Researcher: The target is a bacterial acyl carrier protein, and the binder is an antibody Fv.

Target sequence: MTREEVLTLIRTHLADELAIEPGGITVETRFREDLEADSLDLYTLVQELEDTYGVQMSDEQAARILTVGQAVDFVLASGVADREPRT

Starting design: VH: EVQLVQSGAEVKKPGESLKISCKGSGYAFALSALGWVRQMPGKGLEWMGDIDNQESDITYSEKFKVQVTISADKSISTAYLQWSSLKASDTAMYYCARHKSSRHRPGSNYFGYWGQGTLVTVSS VL: DIVMTQTPLSLSVTPGQPASISCRSSQSLVGSKGNTSLHWYLQKPGQSPQLLIHKGSYLRSGVPDRFSGSGSGTDFTLKISRVEAEDVGVYYCSQFLQFPITFGQGTKVEIK

The predicted pose of the binder on its target:
């Protein structure tokens, strides 16, 4: 998975869920302030990322992800971390 | 870990009622959605209907909407598919499958997790 | 209703060789926001269906990279670069753009 692939997935999800154009969504875009996403909108994004990339996101981690770029970064970082065995 | 555990196999006679279940765990059931999919013996997959627990919305395939009822009990994270009067042609495998909730149903969704299936056999 | 048509309906493949499955829809599966609502599932013998690829080309976590999805509009293709024994089963395409949700007829993949 590449940064561009992850960004495109998130754009597509947000555009569909919020009925907005994907072209205006950038890595600087803020979920709440710029897109007026509420907690339920953010939950569906978390679910999309879990279903696609297998990432696990705690409530604390989700609370720290305020921009689209931060969500992309979380996915990319988790892809490396997911290679470690769980005990 | 997301899991969908369905109720066990059923052997019924025509005319009997039946309610089968799908219990979700490892995720927020009340903020998610489930579809029901039929697979007749040796046949393909057939969508029967869908319940979005967050939007409190149920959608049926036209083929099935007078034949089955889809419901859920959010307090026990369980969805149901039920018949008031079974027919022999209802003999099939029935799957529940999870997808995300969407404000603009059906949304750009897909079935990310599937239950193990419930085999229903209806015979005289 | 959006009709989904798969070809071939059956495919016998020598291990290690490529395989290709076509899915054609009666309407465009590209939504108004540019998203592709075409998904691929595999049902292995005796198992539930499992998601392989969603939105045309996104591989589900844990799906081997020998699988790929491509296409746009009404024509989509699933490719397996090197078929392995574990790839045996029935492959279904599905659209989730509008109700009713519909599936292709399935493509049975076997090892010869």

Where is the site?

Modeller: On a largely helical, acidic surface, spanning roughly Glu5 to Pro22 and Asp38 to Gly54. Binder residues are marked HC or LC, for heavy or light chain, and unmarked residues are the target's. Numbering is sequential along each chain. All structures and outcomes are computed, with no experimental confirmation.

Researcher: Does LC K33Y with LC N35I improve binding?

Modeller: No, the pair is predicted to be roughly neutral. LC Tyr33 rests against Ala15 and Ala19 as the lysine does, while LC Ile35 keeps Thr12 and adds Asp16. HC Lys100 loses its salt bridge to Glu48, perhaps offsetting that gain. The starting design stays.

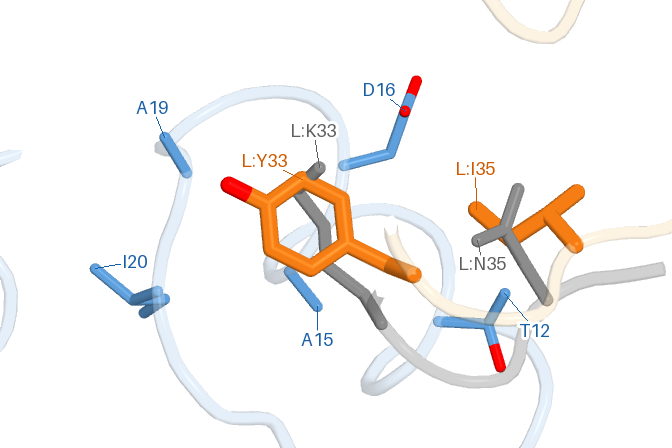
LC K33Y and LC N35I near Thr12, Ala15, Asp16 and Ala19, with old side chains gray, new ones orange and target residues blue. Only one of the repeated predictions is pictured each time, with dashes for its possible hydrogen bonds; the text counts only contacts that most of the models share.

Researcher: Does HC S102M make this a weaker binder?

Modeller: No, a stronger one in the prediction, and it becomes the best design so far. The serine's hydrogen bond to Glu17 goes and methionine finds no lasting partner, so local contacts don't explain it. Elsewhere, some contacts fade while HC Arg103 reaches Leu40 and HC Tyr113 bonds to the Glu50 backbone.

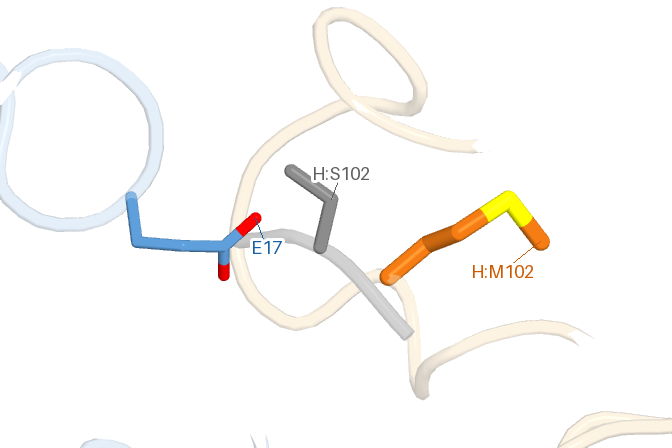
HC S102M beside Glu17.

Researcher: Are HC S32R, HC R98N and HC S108L neutral together?

Modeller: No, they're predicted to be highly detrimental and are dropped. The original residues hydrogen-bond to Gln47, pair with Glu50 and Asp51, and touch Asp16, respectively. The variant has no reliable placement, and no single mutation can be blamed.

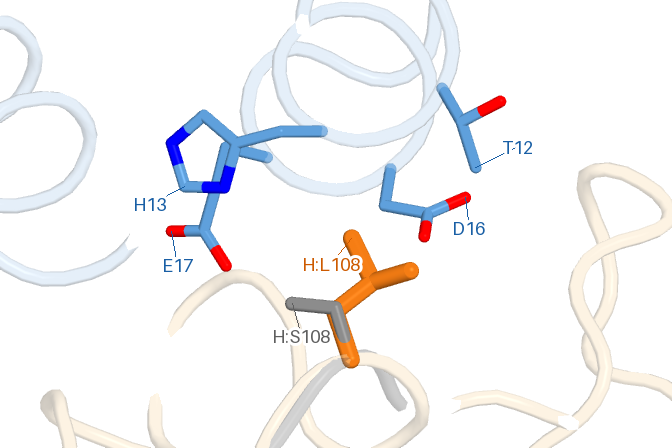
HC S108L overlaid on the earlier pose, near Thr12, His13, Asp16 and Glu17.

Researcher: Say whether combining HC L31K, LC K33Y and LC Y58N hurts or helps.

Modeller: Neither, by prediction, so they aren't kept. HC Lys31 retains the contact with Tyr43. LC Tyr33 trades a salt bridge with Glu21 for packing against Ala19, and LC Asn58 keeps Leu9 but loses a hydrogen bond to Thr12. New hydrogen bonds from LC Asn35 may compensate.

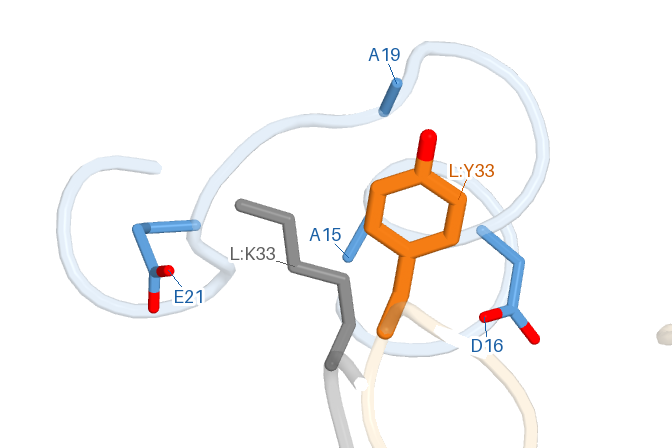
LC K33Y near Ala15, Asp16, Ala19 and Glu21.

Researcher: Before I order LC Y58N alone, does it hurt binding?

Modeller: Yes, predicted binding suffers, so the tyrosine stays. It lies against Leu9 and hydrogen-bonds to Thr12, whereas asparagine only grazes Leu9. The larger ring probably covers that hydrophobic side chain better.

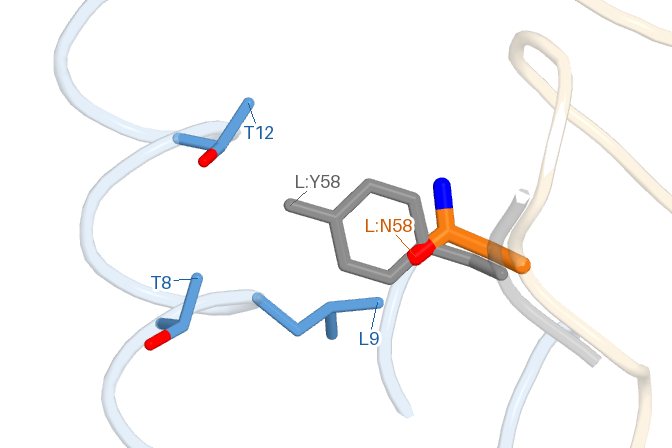
LC Y58N near Thr8, Leu9 and Thr12.

Researcher: Does HC L31K alone improve binding?

Modeller: No, it makes predicted binding far worse and is set aside. Leucine sits against Tyr43, but the lysine variant cannot be placed with confidence, leaving no new contacts to explain the drop.

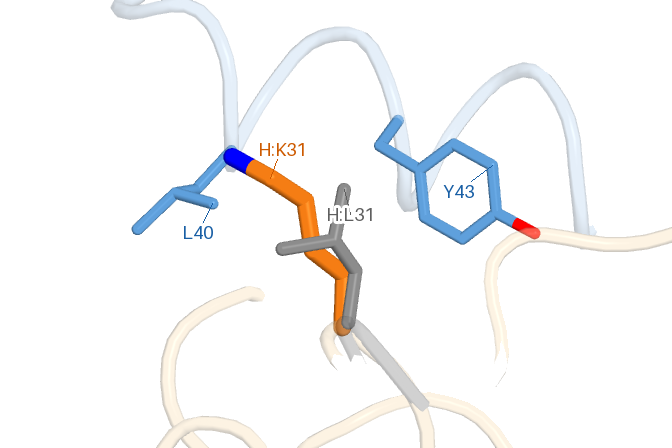
HC L31K overlaid on the earlier pose, near Leu40 and Tyr43.

Researcher: Do HC L31K, HC Q54G and LC K33Y together weaken binding?

Modeller: No, they're predicted to strengthen it, giving the best design so far. LC Tyr33 gives up the Glu21 salt bridge to spread over Ala15, Ala19, Ile20 and Glu21, and hydrogen-bonds to the Ala19 backbone. HC Gly54 nearly loses the glutamine's contact with Leu40, while HC Lys31 now touches Leu40 as well as Tyr43. Glycine may make room for the lysine, but its contribution isn't isolated.

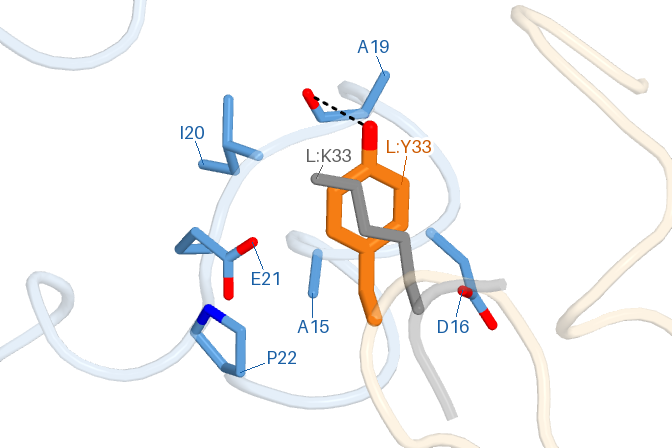
LC K33Y near Ala15, Ala19, Ile20 and Glu21.

Researcher: Is the combination of HC R98K, LC N35D and LC R60K neutral?

Modeller: No, it's computed to be very detrimental and is discarded. The binder adopts a different pose. HC Lys98 loses the salt bridges to Glu50 and Asp51, LC Asp35 leaves Thr12 and Asp16 for Arg32, Asp38 and Ser39, and LC Lys60 leaves the Asp51 backbone for Glu36. Repulsion between the new aspartate and Asp16 could contribute.

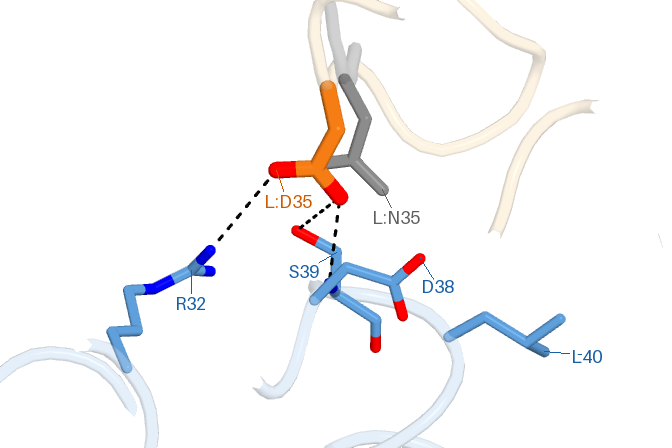
LC N35D near Arg32, Asp38 and Ser39, with the old binder overlaid on the new pose.

Researcher: Say whether HC M102S with LC G56V hurts or helps.

Modeller: It helps in the prediction, and this is now the best design so far. The restored HC Ser102 brushes Glu17, where methionine has no stable contact, and HC Arg103 gains a backbone hydrogen bond to Glu17. LC position 56 makes no steady target contact either way. Valine might stabilize its loop, but the contacts don't settle the cause.

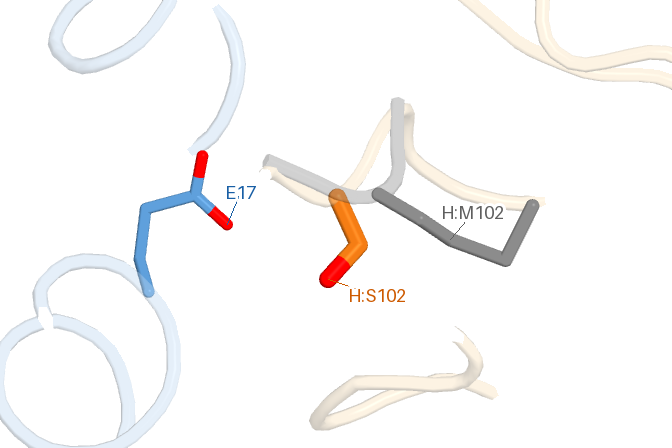
HC M102S beside Glu17.

Researcher: Before I order HC A28L, LC Y33D and LC Y58N together, do they hurt?

Modeller: Yes, predicted binding suffers badly, so none is kept. HC Leu28 preserves alanine's contacts with Tyr43. LC Asp33, however, abandons Ala15, Ala19 and Ile20 and puts a negative charge beside Asp16, while LC Asn58 hardly reaches Leu9. Lost packing and repulsion plausibly add up.

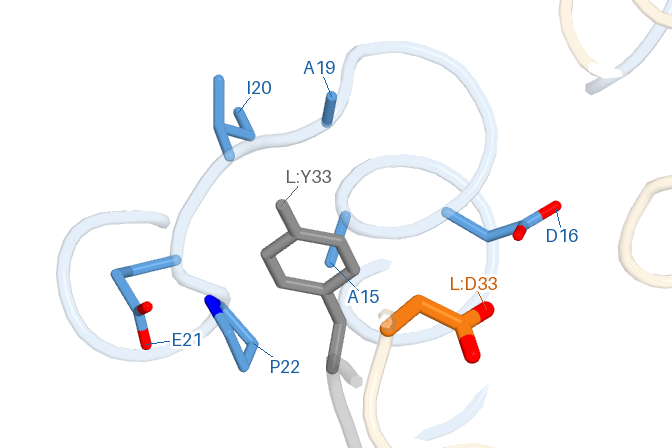
LC Y33D near Ala15, Asp16, Ala19 and Ile20.

Researcher: Does HC K100H improve binding?

Modeller: No, it's modelled as roughly neutral, and lysine stays. Histidine loses the Glu48 salt bridge and His13 hydrogen bond, but still touches His13 and Gln47 and adds Glu17 and Thr44. That packing may make up the difference.

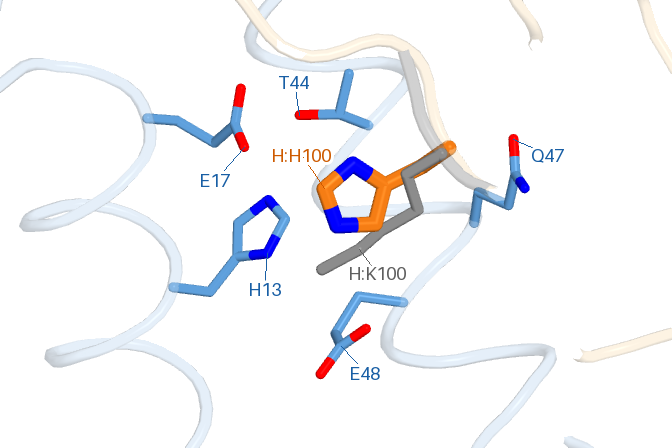
HC K100H among His13, Glu17, Thr44, Gln47 and Glu48.

Researcher: Does HC R98Y with HC Y110N make a weaker binder?

Modeller: Yes, far weaker by prediction, so both are dropped. HC Arg98 pairs with Asp51, while HC Tyr110 hydrogen-bonds to Glu48 and Thr52 and leans on Asp51. The variant has no dependable pose, possibly because it removes both a charge and a ring from this acidic patch.

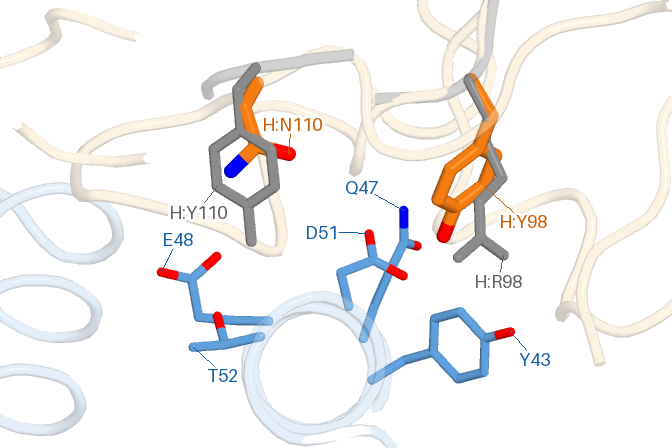
HC R98Y and HC Y110N overlaid on the earlier pose, near Gln47, Glu48, Asp51 and Thr52.

Researcher: Is HC A28Y with LC H54Y a neutral change?

Modeller: No, it's predicted to be strongly detrimental and isn't kept. HC Ala28 holds Tyr43 and LC His54 hydrogen-bonds to Thr52, but the pose shifts and neither tyrosine keeps a steady contact. Either ring may be too bulky.

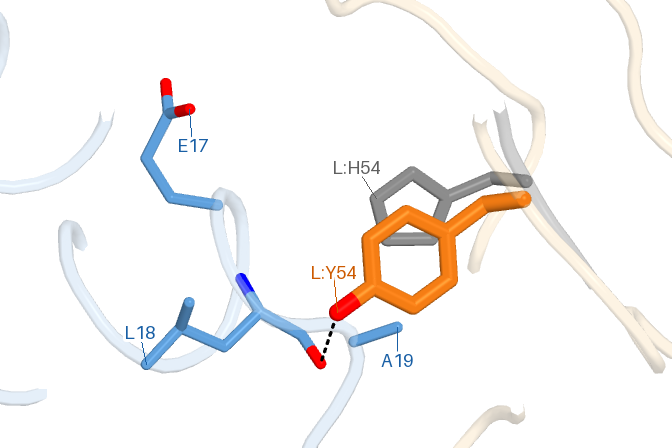
LC H54Y with Glu17, Leu18 and Ala19, the old binder overlaid on the new pose.

Researcher: Say whether HC R103S hurts or helps.

Modeller: Neither, in the prediction, so arginine remains. Serine loses the salt bridges to Asp38 and Asp41 but hydrogen-bonds to the Glu17 backbone, and HC Arg98 regains Glu50. The lost bridges may be worth little, or be compensated.

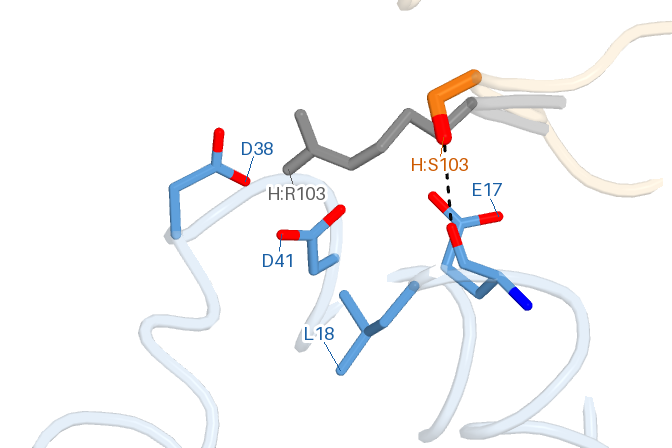
HC R103S near Glu17, Asp38 and Asp41.

Researcher: Before HC Y110E goes on the order sheet, does it hurt?

Modeller: Yes, predicted binding suffers greatly, and tyrosine stays. Glutamate keeps none of the contacts with Glu48, Asp51 and Thr52. It removes the ring and adds a charge that those acids probably repel.

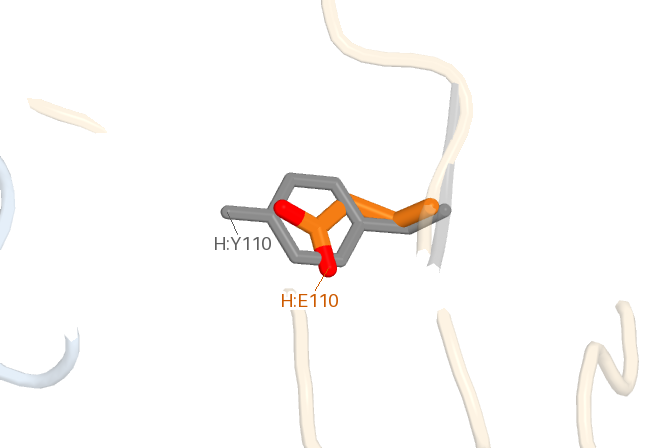
HC Y110E, with the old binder overlaid on the new pose.

Researcher: Do HC A28G, HC S101G and LC Y58N together improve binding?

Modeller: No, computed binding is far worse, and they're discarded. HC Gly28 keeps the backbone hydrogen bond to Tyr43 but loses the packing, and LC Asn58 again scarcely meets Leu9. HC position 101 only skims the target either way. The glycines might also loosen their loops.

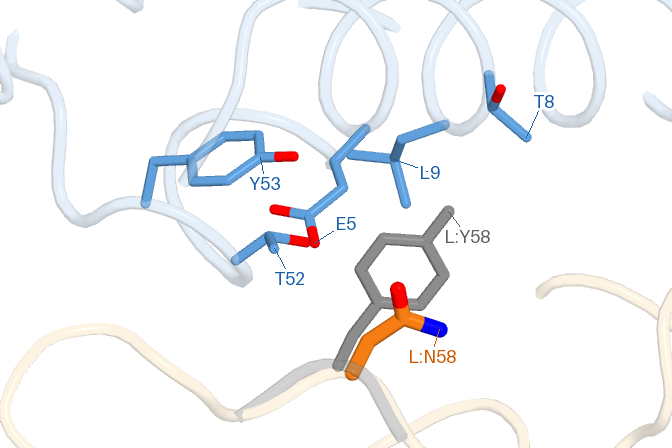
LC Y58N near Thr8, Leu9 and Tyr53.

Researcher: Does LC H54Y alone make a weaker binder?

Modeller: Yes, much weaker by prediction, so histidine stays. It packs against Thr52 and hydrogen-bonds to it, whereas the variant has no trustworthy pose. Tyrosine probably doesn't fit, which could also account for its result alongside HC A28Y.

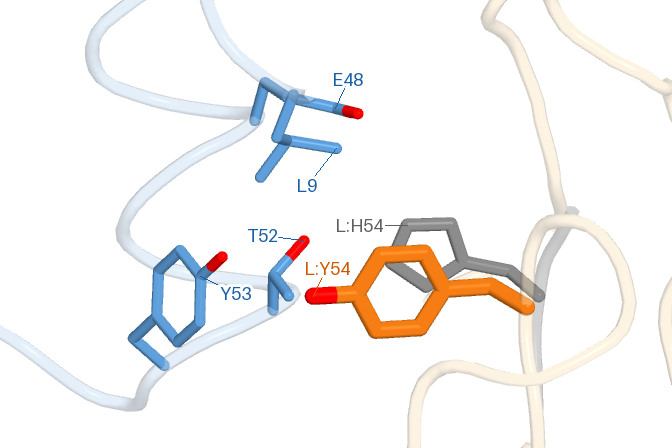
LC H54Y overlaid on the earlier pose, near Leu9, Glu48, Thr52 and Tyr53.

Researcher: Which design is best overall?

Modeller: The one carrying HC L31K, HC Q54G, LC K33Y and LC G56V, with HC Ser102 restored. Its predicted interface is confident and ranks far above the starting one.

Final design: VH: EVQLVQSGAEVKKPGESLKISCKGSGYAFAKSALGWVRQMPGKGLEWMGDIDNGESDITYSEKFKVQVTISADKSISTAYLQWSSLKASDTAMYYCARHKSSRHRPGSNYFGYWGQGTLVTVSS VL: DIVMTQTPLSLSVTPGQPASISCRSSQSLVGSYGNTSLHWYLQKPGQSPQLLIHKVSYLRSGVPDRFSGSGSGTDFTLKISRVEAEDVGVYYCSQFLQFPITFGQGTKVEIK

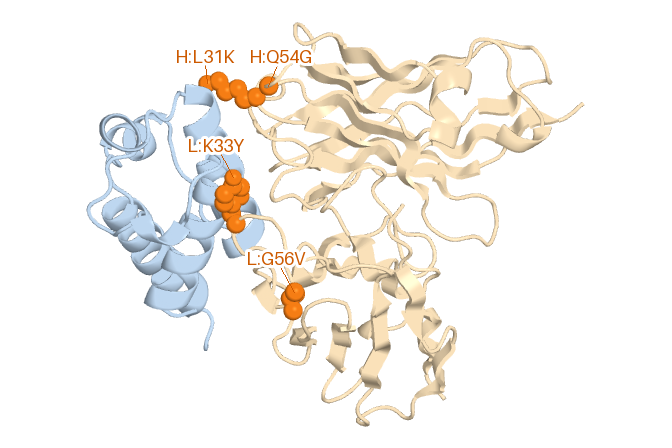
The final complex, with the target pale blue, the binder pale orange and side chains that differ from the start as orange spheres.

Researcher: What does this target want from a binder?

Modeller: The predictions favor a firm hold around Glu48, Asp51 and Thr52, through a hydrogen-bonding ring at HC Tyr110 and a compact one at LC His54. HC Arg98 supplies positive charge there, though its contribution is never isolated. They also favor aromatic cover for hydrophobic spots, with LC Tyr58 on Leu9 and LC Tyr33 across Ala15, Ala19 and Ile20. LC Tyr33 and HC Lys31, which meets Leu40 and Tyr43, come out ahead only in combination with HC Gly54.

Alanine at HC 28 and a neutral hydrogen-bonding residue at LC 35 look like safe choices, while the salt bridges from HC Lys100 and HC Arg103 each appear replaceable. The predictions argue against extra bulk at LC 54, losing the ring at LC 58, and an acid at HC 110, and probably against acids at LC 33 and LC 35 beside Asp16.